Side-chain swaps in a nanobody against an anti-sigma factor antagonist

The starting design is a 113-residue nanobody, modelled with all three CDR loops against helices and adjoining loops of an anti-sigma factor antagonist from Bacteroidota. Every structure and outcome here is computed, and none has been measured.

Target: MNITESKAGEINIVSIEGRLDTTNYGELEHHLSSLTDNDEVQILLDLSQLEYISSSGLRILLMFLKKIKAAEGRFMLCSMSNDIKEIFEISGFINIFEIFDDQEAALK

Starting design: QVQLVESGGGLVQPGRSLRLSCAASGYTGTILSMAWYRQAPGKQRELVASIVSDEFPNYADSVKGRFTISRDNGKNTVYLQMNSLKPEDTAVYYCNVFELDYWGQGTQVTVSS

Backbone model:
Amino acid sequence: MNITESKAGEINIVSIEGRLDTTNYGELEHHLSSLTDNDEVQILLDLSQLEYISSSGLRILLMFLKKIKAAEGRFMLCSMSNDIKEIFEISGFINIFEIFDDQEAALK
Amino acid sequence: QVQLVESGGGLVQPGRSLRLSCAASGYTGTILSMAWYRQAPGKQRELVASIVSDEFPNYADSVKGRFTISRDNGKNTVYLQMNSLKPEDTAVYYCNVFELDYWGQGTQVTVSS
Repeated sequence: MNITESKAGEINIVSIEGRLDTTNYGELEHHLSSLTDNDEVQILLDLSQLEYISSSGLRILLMFLKKIKAAEGRFMLCSMSNDIKEIFEISGFINIFEIFDDQEAALK
Repeated sequence: QVQLVESGGGLVQPGRSLRLSCAASGYTGTILSMAWYRQAPGKQRELVASIVSDEFPNYADSVKGRFTISRDNGKNTVYLQMNSLKPEDTAVYYCNVFELDYWGQGTQVTVSS
């Protein structure tokens, strides 16, 4: 799993490549904690290169959604493949997050 | 070994209520997402309701406003409160745990006058 960060105005864009699972969810947790610990709570997660997400990965996303909402921030997702959308639908996660078709839609 | 046990099914008249429960045993962690499915004879199994944690329910359109899914925080038990039952709700109801792909044995719900 590869994680890259960039910024568009006040929004931190975190891009995930590969698989997010029980073997590596801690890497994403570390990146997101670094942002939130520095009061960077406007976050867009770009999932365009995400191939798979496990329940461990979904748990991290839920944890940070709650943490960012408590800090009055915004946690957005974009660019999900059909395979990832299906995982979100089956798990019940699809209606929990702000989800956009791509970065342009999320950044307005 | 994880086991799912559904209970609470039965025969009721239209317009009445039932409450289903499903207990997961043999599991030591907190389950992230639990769901209720149903299957009528000769039909495909369909999602009825799901819940993430104890906070984020989701419902099939056919049961919105009539059914309520809930679970005890810290316990691996999920409930389905079924109000205003209709004959179309007649089915075997199954509990499911998303992460572990486990299914219970099912509990029969029959709504008939």

Numbering runs sequentially along each chain and follows no antibody scheme. Binder Leu32, Val52, Phe56 and Phe98 cover a largely hydrophobic surface that includes target Leu58, Leu62, Ile90, Phe93 and Ile96. Binder Glu55 and Glu99 form salt bridges with target Lys66 and Arg59, respectively. Each mutant is made from, and compared with, the best binder so far: the incumbent.

1. Problem: Ser33 hydrogen-bonds to the backbone of target Ser91, and Phe98 rests against target Ser55, Leu58, Ile87, Ile90 and Ser91. What follows from Ser33 to Trp with Phe98 to Asn? Solution: The mutant underperforms badly in silico, with no reliable binding pose. Added bulk, lost hydrophobic contact or both could be responsible.

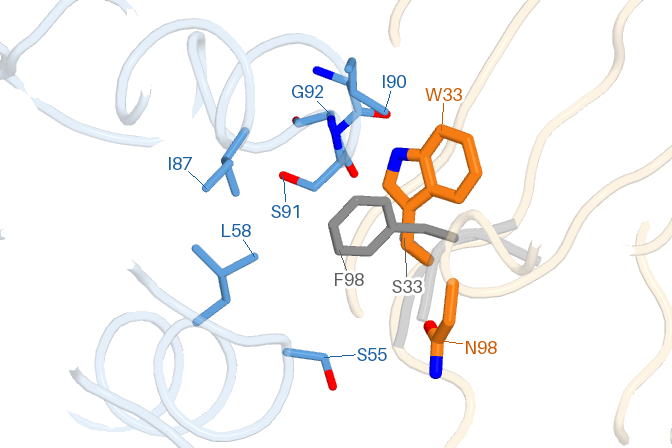
Ser33 to Trp and Phe98 to Asn, overlaid on the earlier pose near target Ile90 and Ser91, with old side chains gray, new ones orange and target residues blue. These views use one predicted model apiece and draw its polar contacts as dashes; some don't hold up in repeat predictions, and the text doesn't count them.

2. Problem: Ser50, in CDR2, only grazes target Gly92. What does Ser50 to Asn do? Solution: The mutant is predicted to bind more tightly and becomes the incumbent. Asn50 hydrogen-bonds to the backbone of target Ile90, probably through its longer reach, although binder Glu99 loses its hydrogen bond to target Ser55.

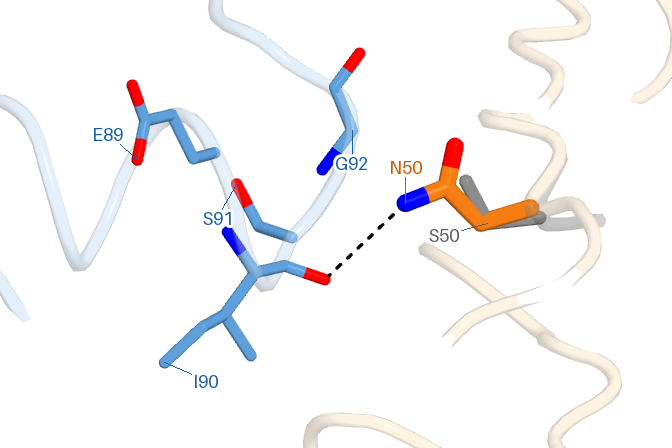
Ser50 to Asn, near target Ile90 and Gly92.

3. Problem: Phe98, in CDR3, now contacts target Ser55, Leu58, Ile90 and Ser91. How does Phe98 to Ser fare? Solution: The predicted effect is negative. Serine touches target Ile90 and bonds to its backbone, which apparently cannot replace the ring's broader coverage.

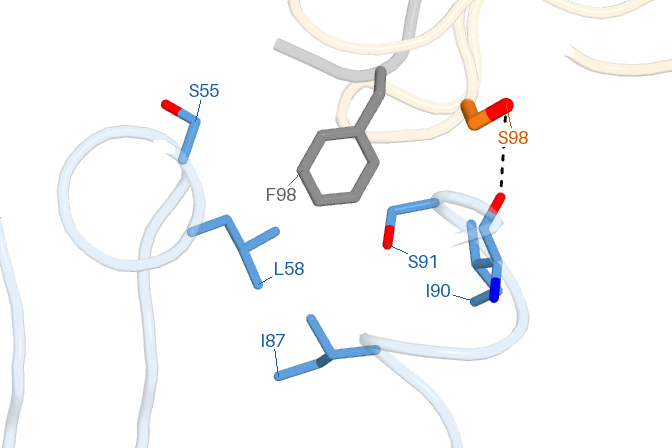
Phe98 to Ser, near target Leu58 and Ile90.

4. Problem: In CDR1, Leu32 lies against target Leu58, Arg59 and Phe93, while Ser33 bonds to target Ser91. What about Leu32 to Asn with Ser33 to Arg? Solution: Predicted binding is much weaker, and no convincing pose emerges. Neither swap can be blamed individually.

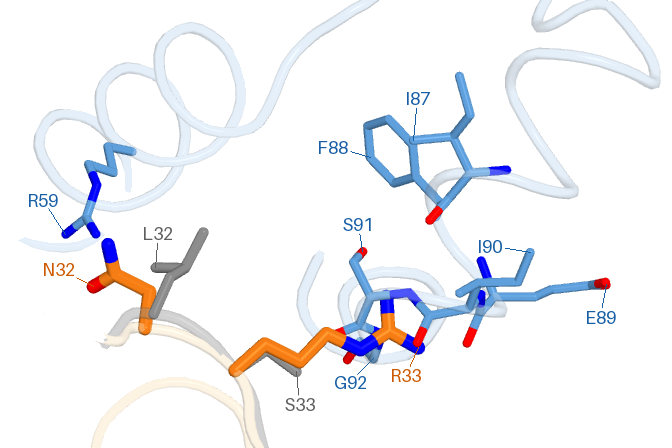
Leu32 to Asn and Ser33 to Arg, overlaid on the earlier pose near target Arg59 and Ser91.

5. Problem: Asn58, in CDR2, hydrogen-bonds to target Asn95. What comes of Asn58 to Tyr? Solution: Predicted binding is essentially unchanged, so the incumbent stays. The ring leans on target Asn95, perhaps offsetting the lost bond.

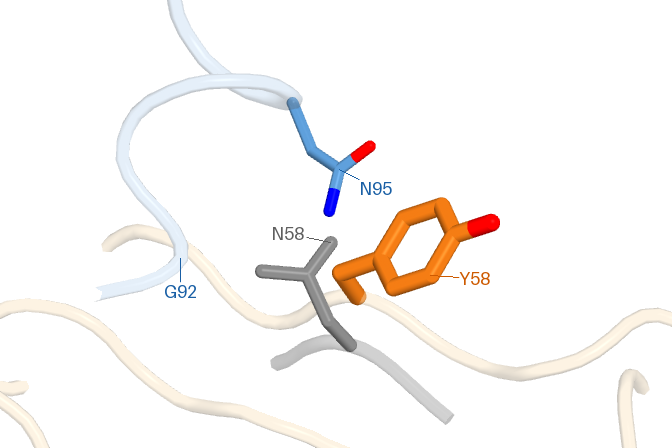
Asn58 to Tyr, near target Gly92 and Asn95.

6. Problem: Phe56, in CDR2, covers target Leu62 and Ile96. What does Phe56 to Asp do? Solution: The predicted effect is strongly negative, and the binder cannot be placed reliably. A small charged group probably suits these hydrophobic partners poorly.

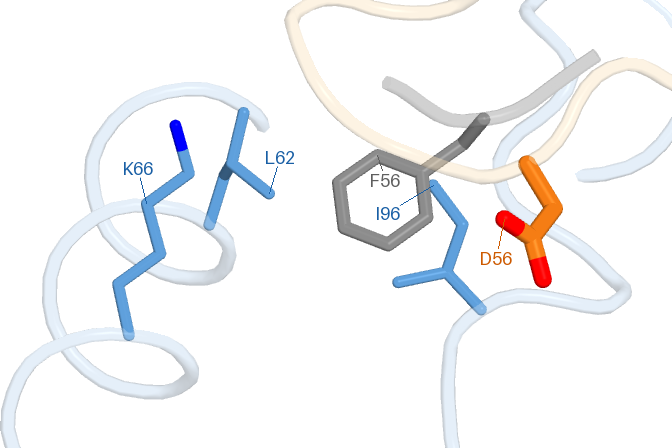
Phe56 to Asp, overlaid on the earlier pose near target Leu62 and Ile96.

7. Problem: Thr30, in CDR1, bonds through its backbone to target Arg59, and Phe56 covers target Leu62 and Ile96. How does Thr30 to Ser with Phe56 to Tyr fare? Solution: The mutant outperforms the incumbent in silico, and both swaps are kept. Ser30 adds a side-chain hydrogen bond to target Arg59, while Tyr56 extends the ring's contacts to target Lys66. Binder Asn50 gains a bond to the backbone of target Glu89, and binder Glu99 bonds to target Ser55. Either swap may drive the gain.

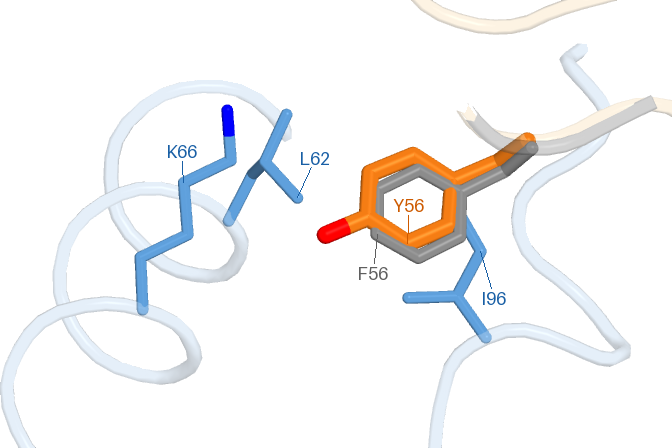
Phe56 to Tyr, near target Leu62, Lys66 and Ile96.

8. Problem: Leu32 touches target Ser55, Leu58, Arg59 and Phe93, and Tyr56 touches target Leu62, Lys66 and Ile96. What about Leu32 to Tyr with Tyr56 to Asp? Solution: The mutant is predicted to bind far more weakly and has no dependable pose. Aspartate at 56 is already unfavorable alone, so this says little about Tyr32.

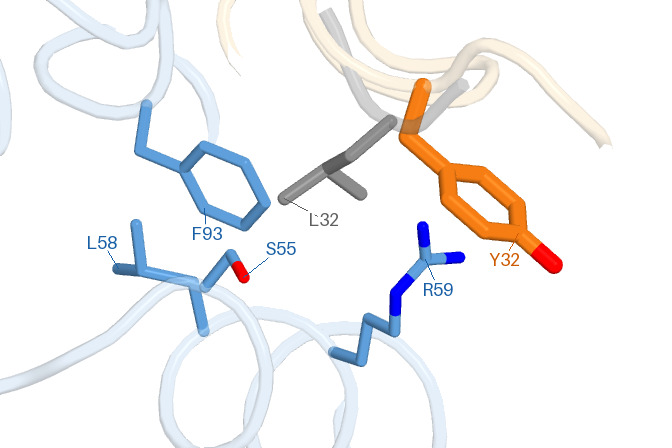
Leu32 to Tyr, overlaid on the earlier pose near target Leu58 and Phe93.

9. Problem: With Leu32 against those same target residues, what does Leu32 to Asp do? Solution: It underperforms by a wide margin in silico. Asp32 forms a salt bridge with target Arg59, but leucine's packing disappears, as do binder Asn50's bonds to the target backbone. Hydrophobic contact seems worth more here than a charge pair.

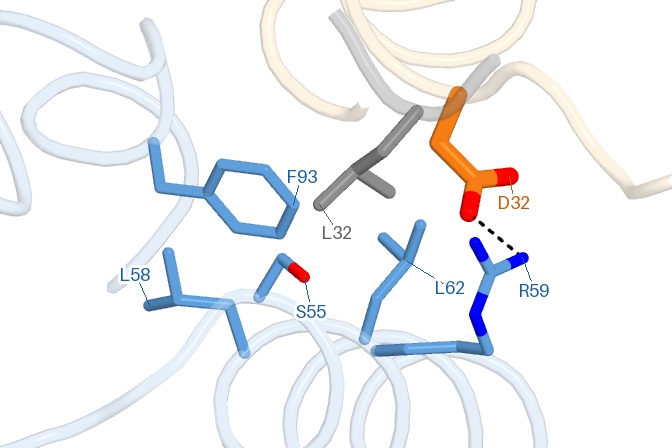
Leu32 to Asp, near target Leu58, Arg59 and Phe93.

10. Problem: Val52, in CDR2, sits against target Gly92, Phe93 and Ile96, and Tyr56 against target Leu62, Lys66 and Ile96. What follows from Val52 to Ile with Tyr56 to Phe? Solution: The predicted effect is strongly negative. Both positions keep their partners, but binder Asn50 and Asn58 lose their hydrogen bonds to the target. Isoleucine may nudge the loop, though the two swaps are not separated.

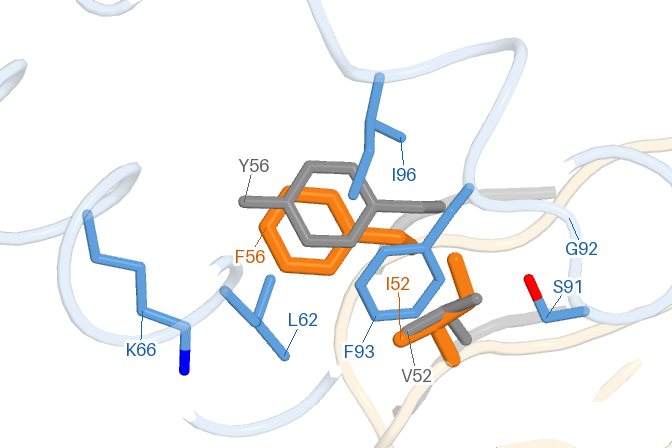
Val52 to Ile and Tyr56 to Phe, near target Leu62, Phe93 and Ile96.

11. Problem: Ser30 bonds to target Arg59 through both backbone and side chain. How does Ser30 to Arg fare? Solution: It is predicted to bind more weakly. Only the backbone bond survives, and the neighboring positive charges may repel.

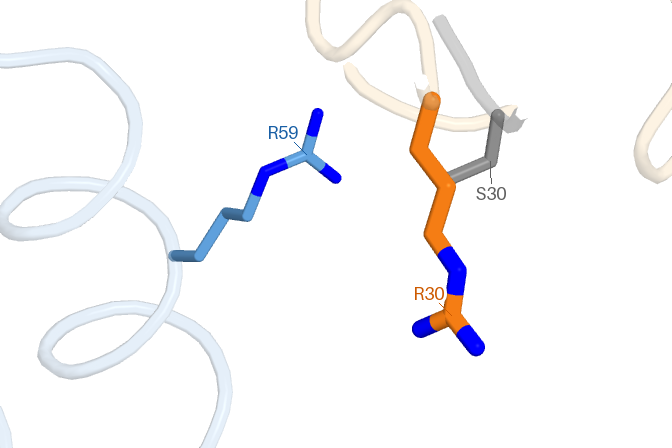
Ser30 to Arg, near target Arg59.

12. Problem: Val52 meets target Gly92, Phe93 and Ile96. What comes of Val52 to Leu? Solution: The mutant greatly underperforms in silico, leaving its placement uncertain. Leucine is still hydrophobic, so size or shape is the likely obstacle.

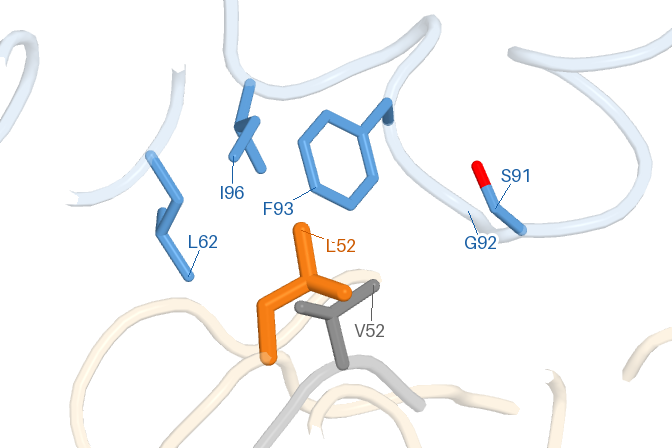
Val52 to Leu, near target Gly92, Phe93 and Ile96.

13. Problem: Glu55, in CDR2, forms a salt bridge with target Lys66. What does Glu55 to Tyr do? Solution: The predicted effect is negative. Tyr55 finds no lasting partner, and binder Tyr56 loses contact with that lysine, suggesting that the charge pair helps organize this patch.

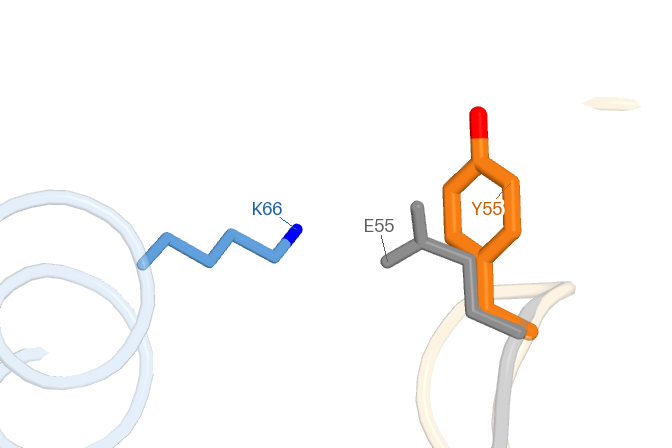
Glu55 to Tyr, near target Lys66.

14. Problem: Phe98 rests on target Ser55, Leu58, Ile90 and Ser91. What about Phe98 to Asn alone? Solution: Predicted binding is far weaker, with no trustworthy pose. This swap does harm even without Trp33, probably by removing the ring's packing.

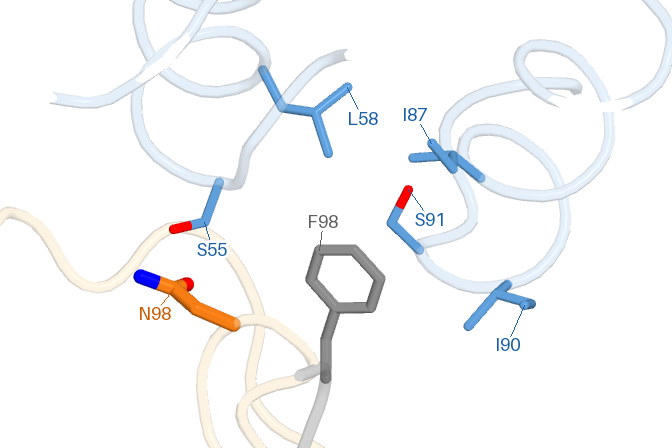
Phe98 to Asn, near target Leu58 and Ile90.

15. Problem: Val52 still contacts target Gly92, Phe93 and Ile96. How does Val52 to Thr fare? Solution: The predicted effect is strongly negative, and the pose is unresolved. Threonine nearly matches valine's shape, so this site probably requires nonpolar character as well as fit.

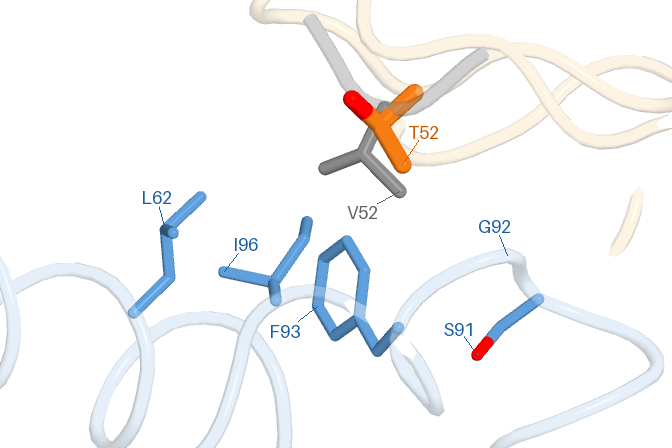
Val52 to Thr, near target Gly92, Phe93 and Ile96.

16. Problem: Ser53, in CDR2, has no consistent contact with the target. What follows from Ser53 to Glu? Solution: The mutant is predicted to bind more tightly and becomes the incumbent. Glu53 lies against target Leu62 and forms a salt bridge with target Lys66, so both length and charge plausibly help.

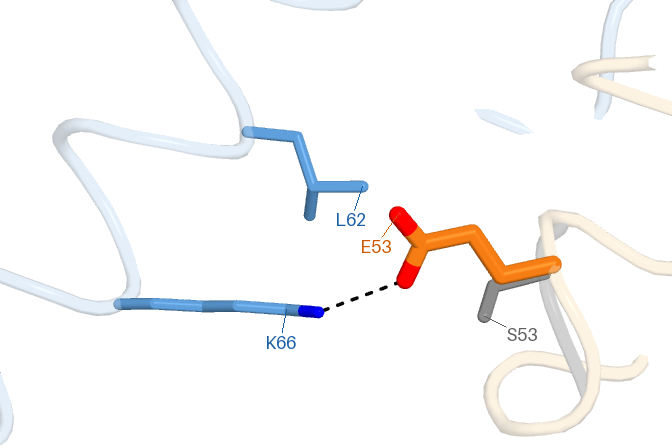
Ser53 to Glu, near target Leu62 and Lys66.

17. Problem: Asn58 still bonds to target Asn95. What does Asn58 to Tyr do in this incumbent? Solution: It underperforms in silico. Tyrosine again leans on target Asn95, but now binder Asn50 loses its bonds to the backbone of target Glu89 and Ile90. That may explain why a previously neutral swap carries a cost.

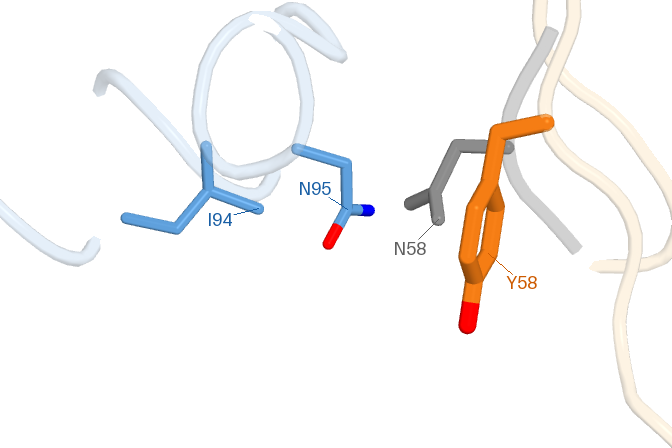
Asn58 to Tyr, near target Ile94 and Asn95.

18. Problem: Leu32 contacts target Ser55, Leu58, Arg59 and Phe93. What comes of Leu32 to Lys? Solution: The mutant is predicted to bind much more weakly and lacks a credible pose. A positive charge probably sits poorly among hydrophobic residues and beside target Arg59.

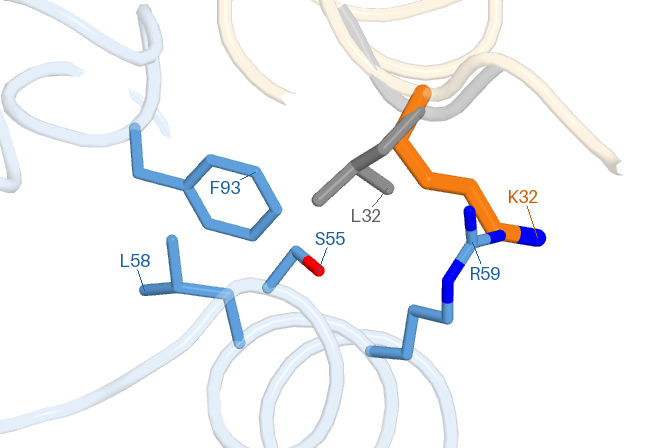
Leu32 to Lys, overlaid on the earlier pose near target Leu58, Arg59 and Phe93.

The best design is mutant 16, which carries Thr30 to Ser, Ser50 to Asn, Ser53 to Glu and Phe56 to Tyr. It far outperforms the starting design in silico, and its interface is predicted with confidence.

Final design: QVQLVESGGGLVQPGRSLRLSCAASGYTGSILSMAWYRQAPGKQRELVANIVEDEYPNYADSVKGRFTISRDNGKNTVYLQMNSLKPEDTAVYYCNVFELDYWGQGTQVTVSS

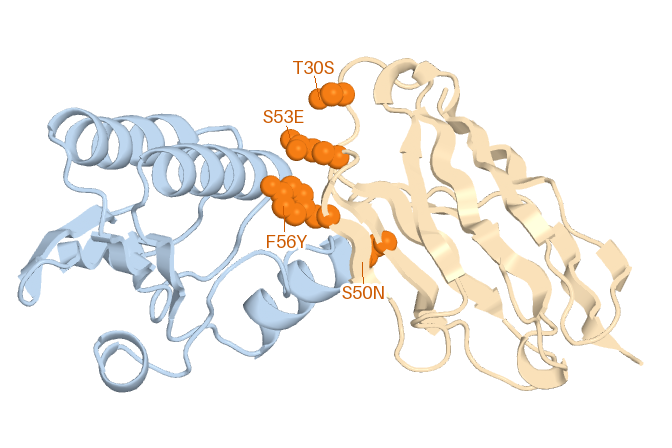
The final complex, with the target pale blue, the binder pale orange and side chains that differ from the start as orange spheres.

What does this target want? The predictions favor a binder with a closely fitted hydrophobic center: leucine at 32, valine at 52, phenylalanine at 98 and an aromatic ring at 56. Around it, they favor binder glutamates at 53 and 55 facing target Lys66, and compact hydrogen-bonding residues: Ser30 for target Arg59, Asn50 for the target backbone at Glu89 and Ile90, and Asn58 for target Asn95. Binder Ser33 and Glu99 also make hydrogen bonds, though neither is tested alone.

The predictions disfavor charged or small polar side chains in the hydrophobic center, positive charge near target Arg59, and even conservative replacements for binder Val52.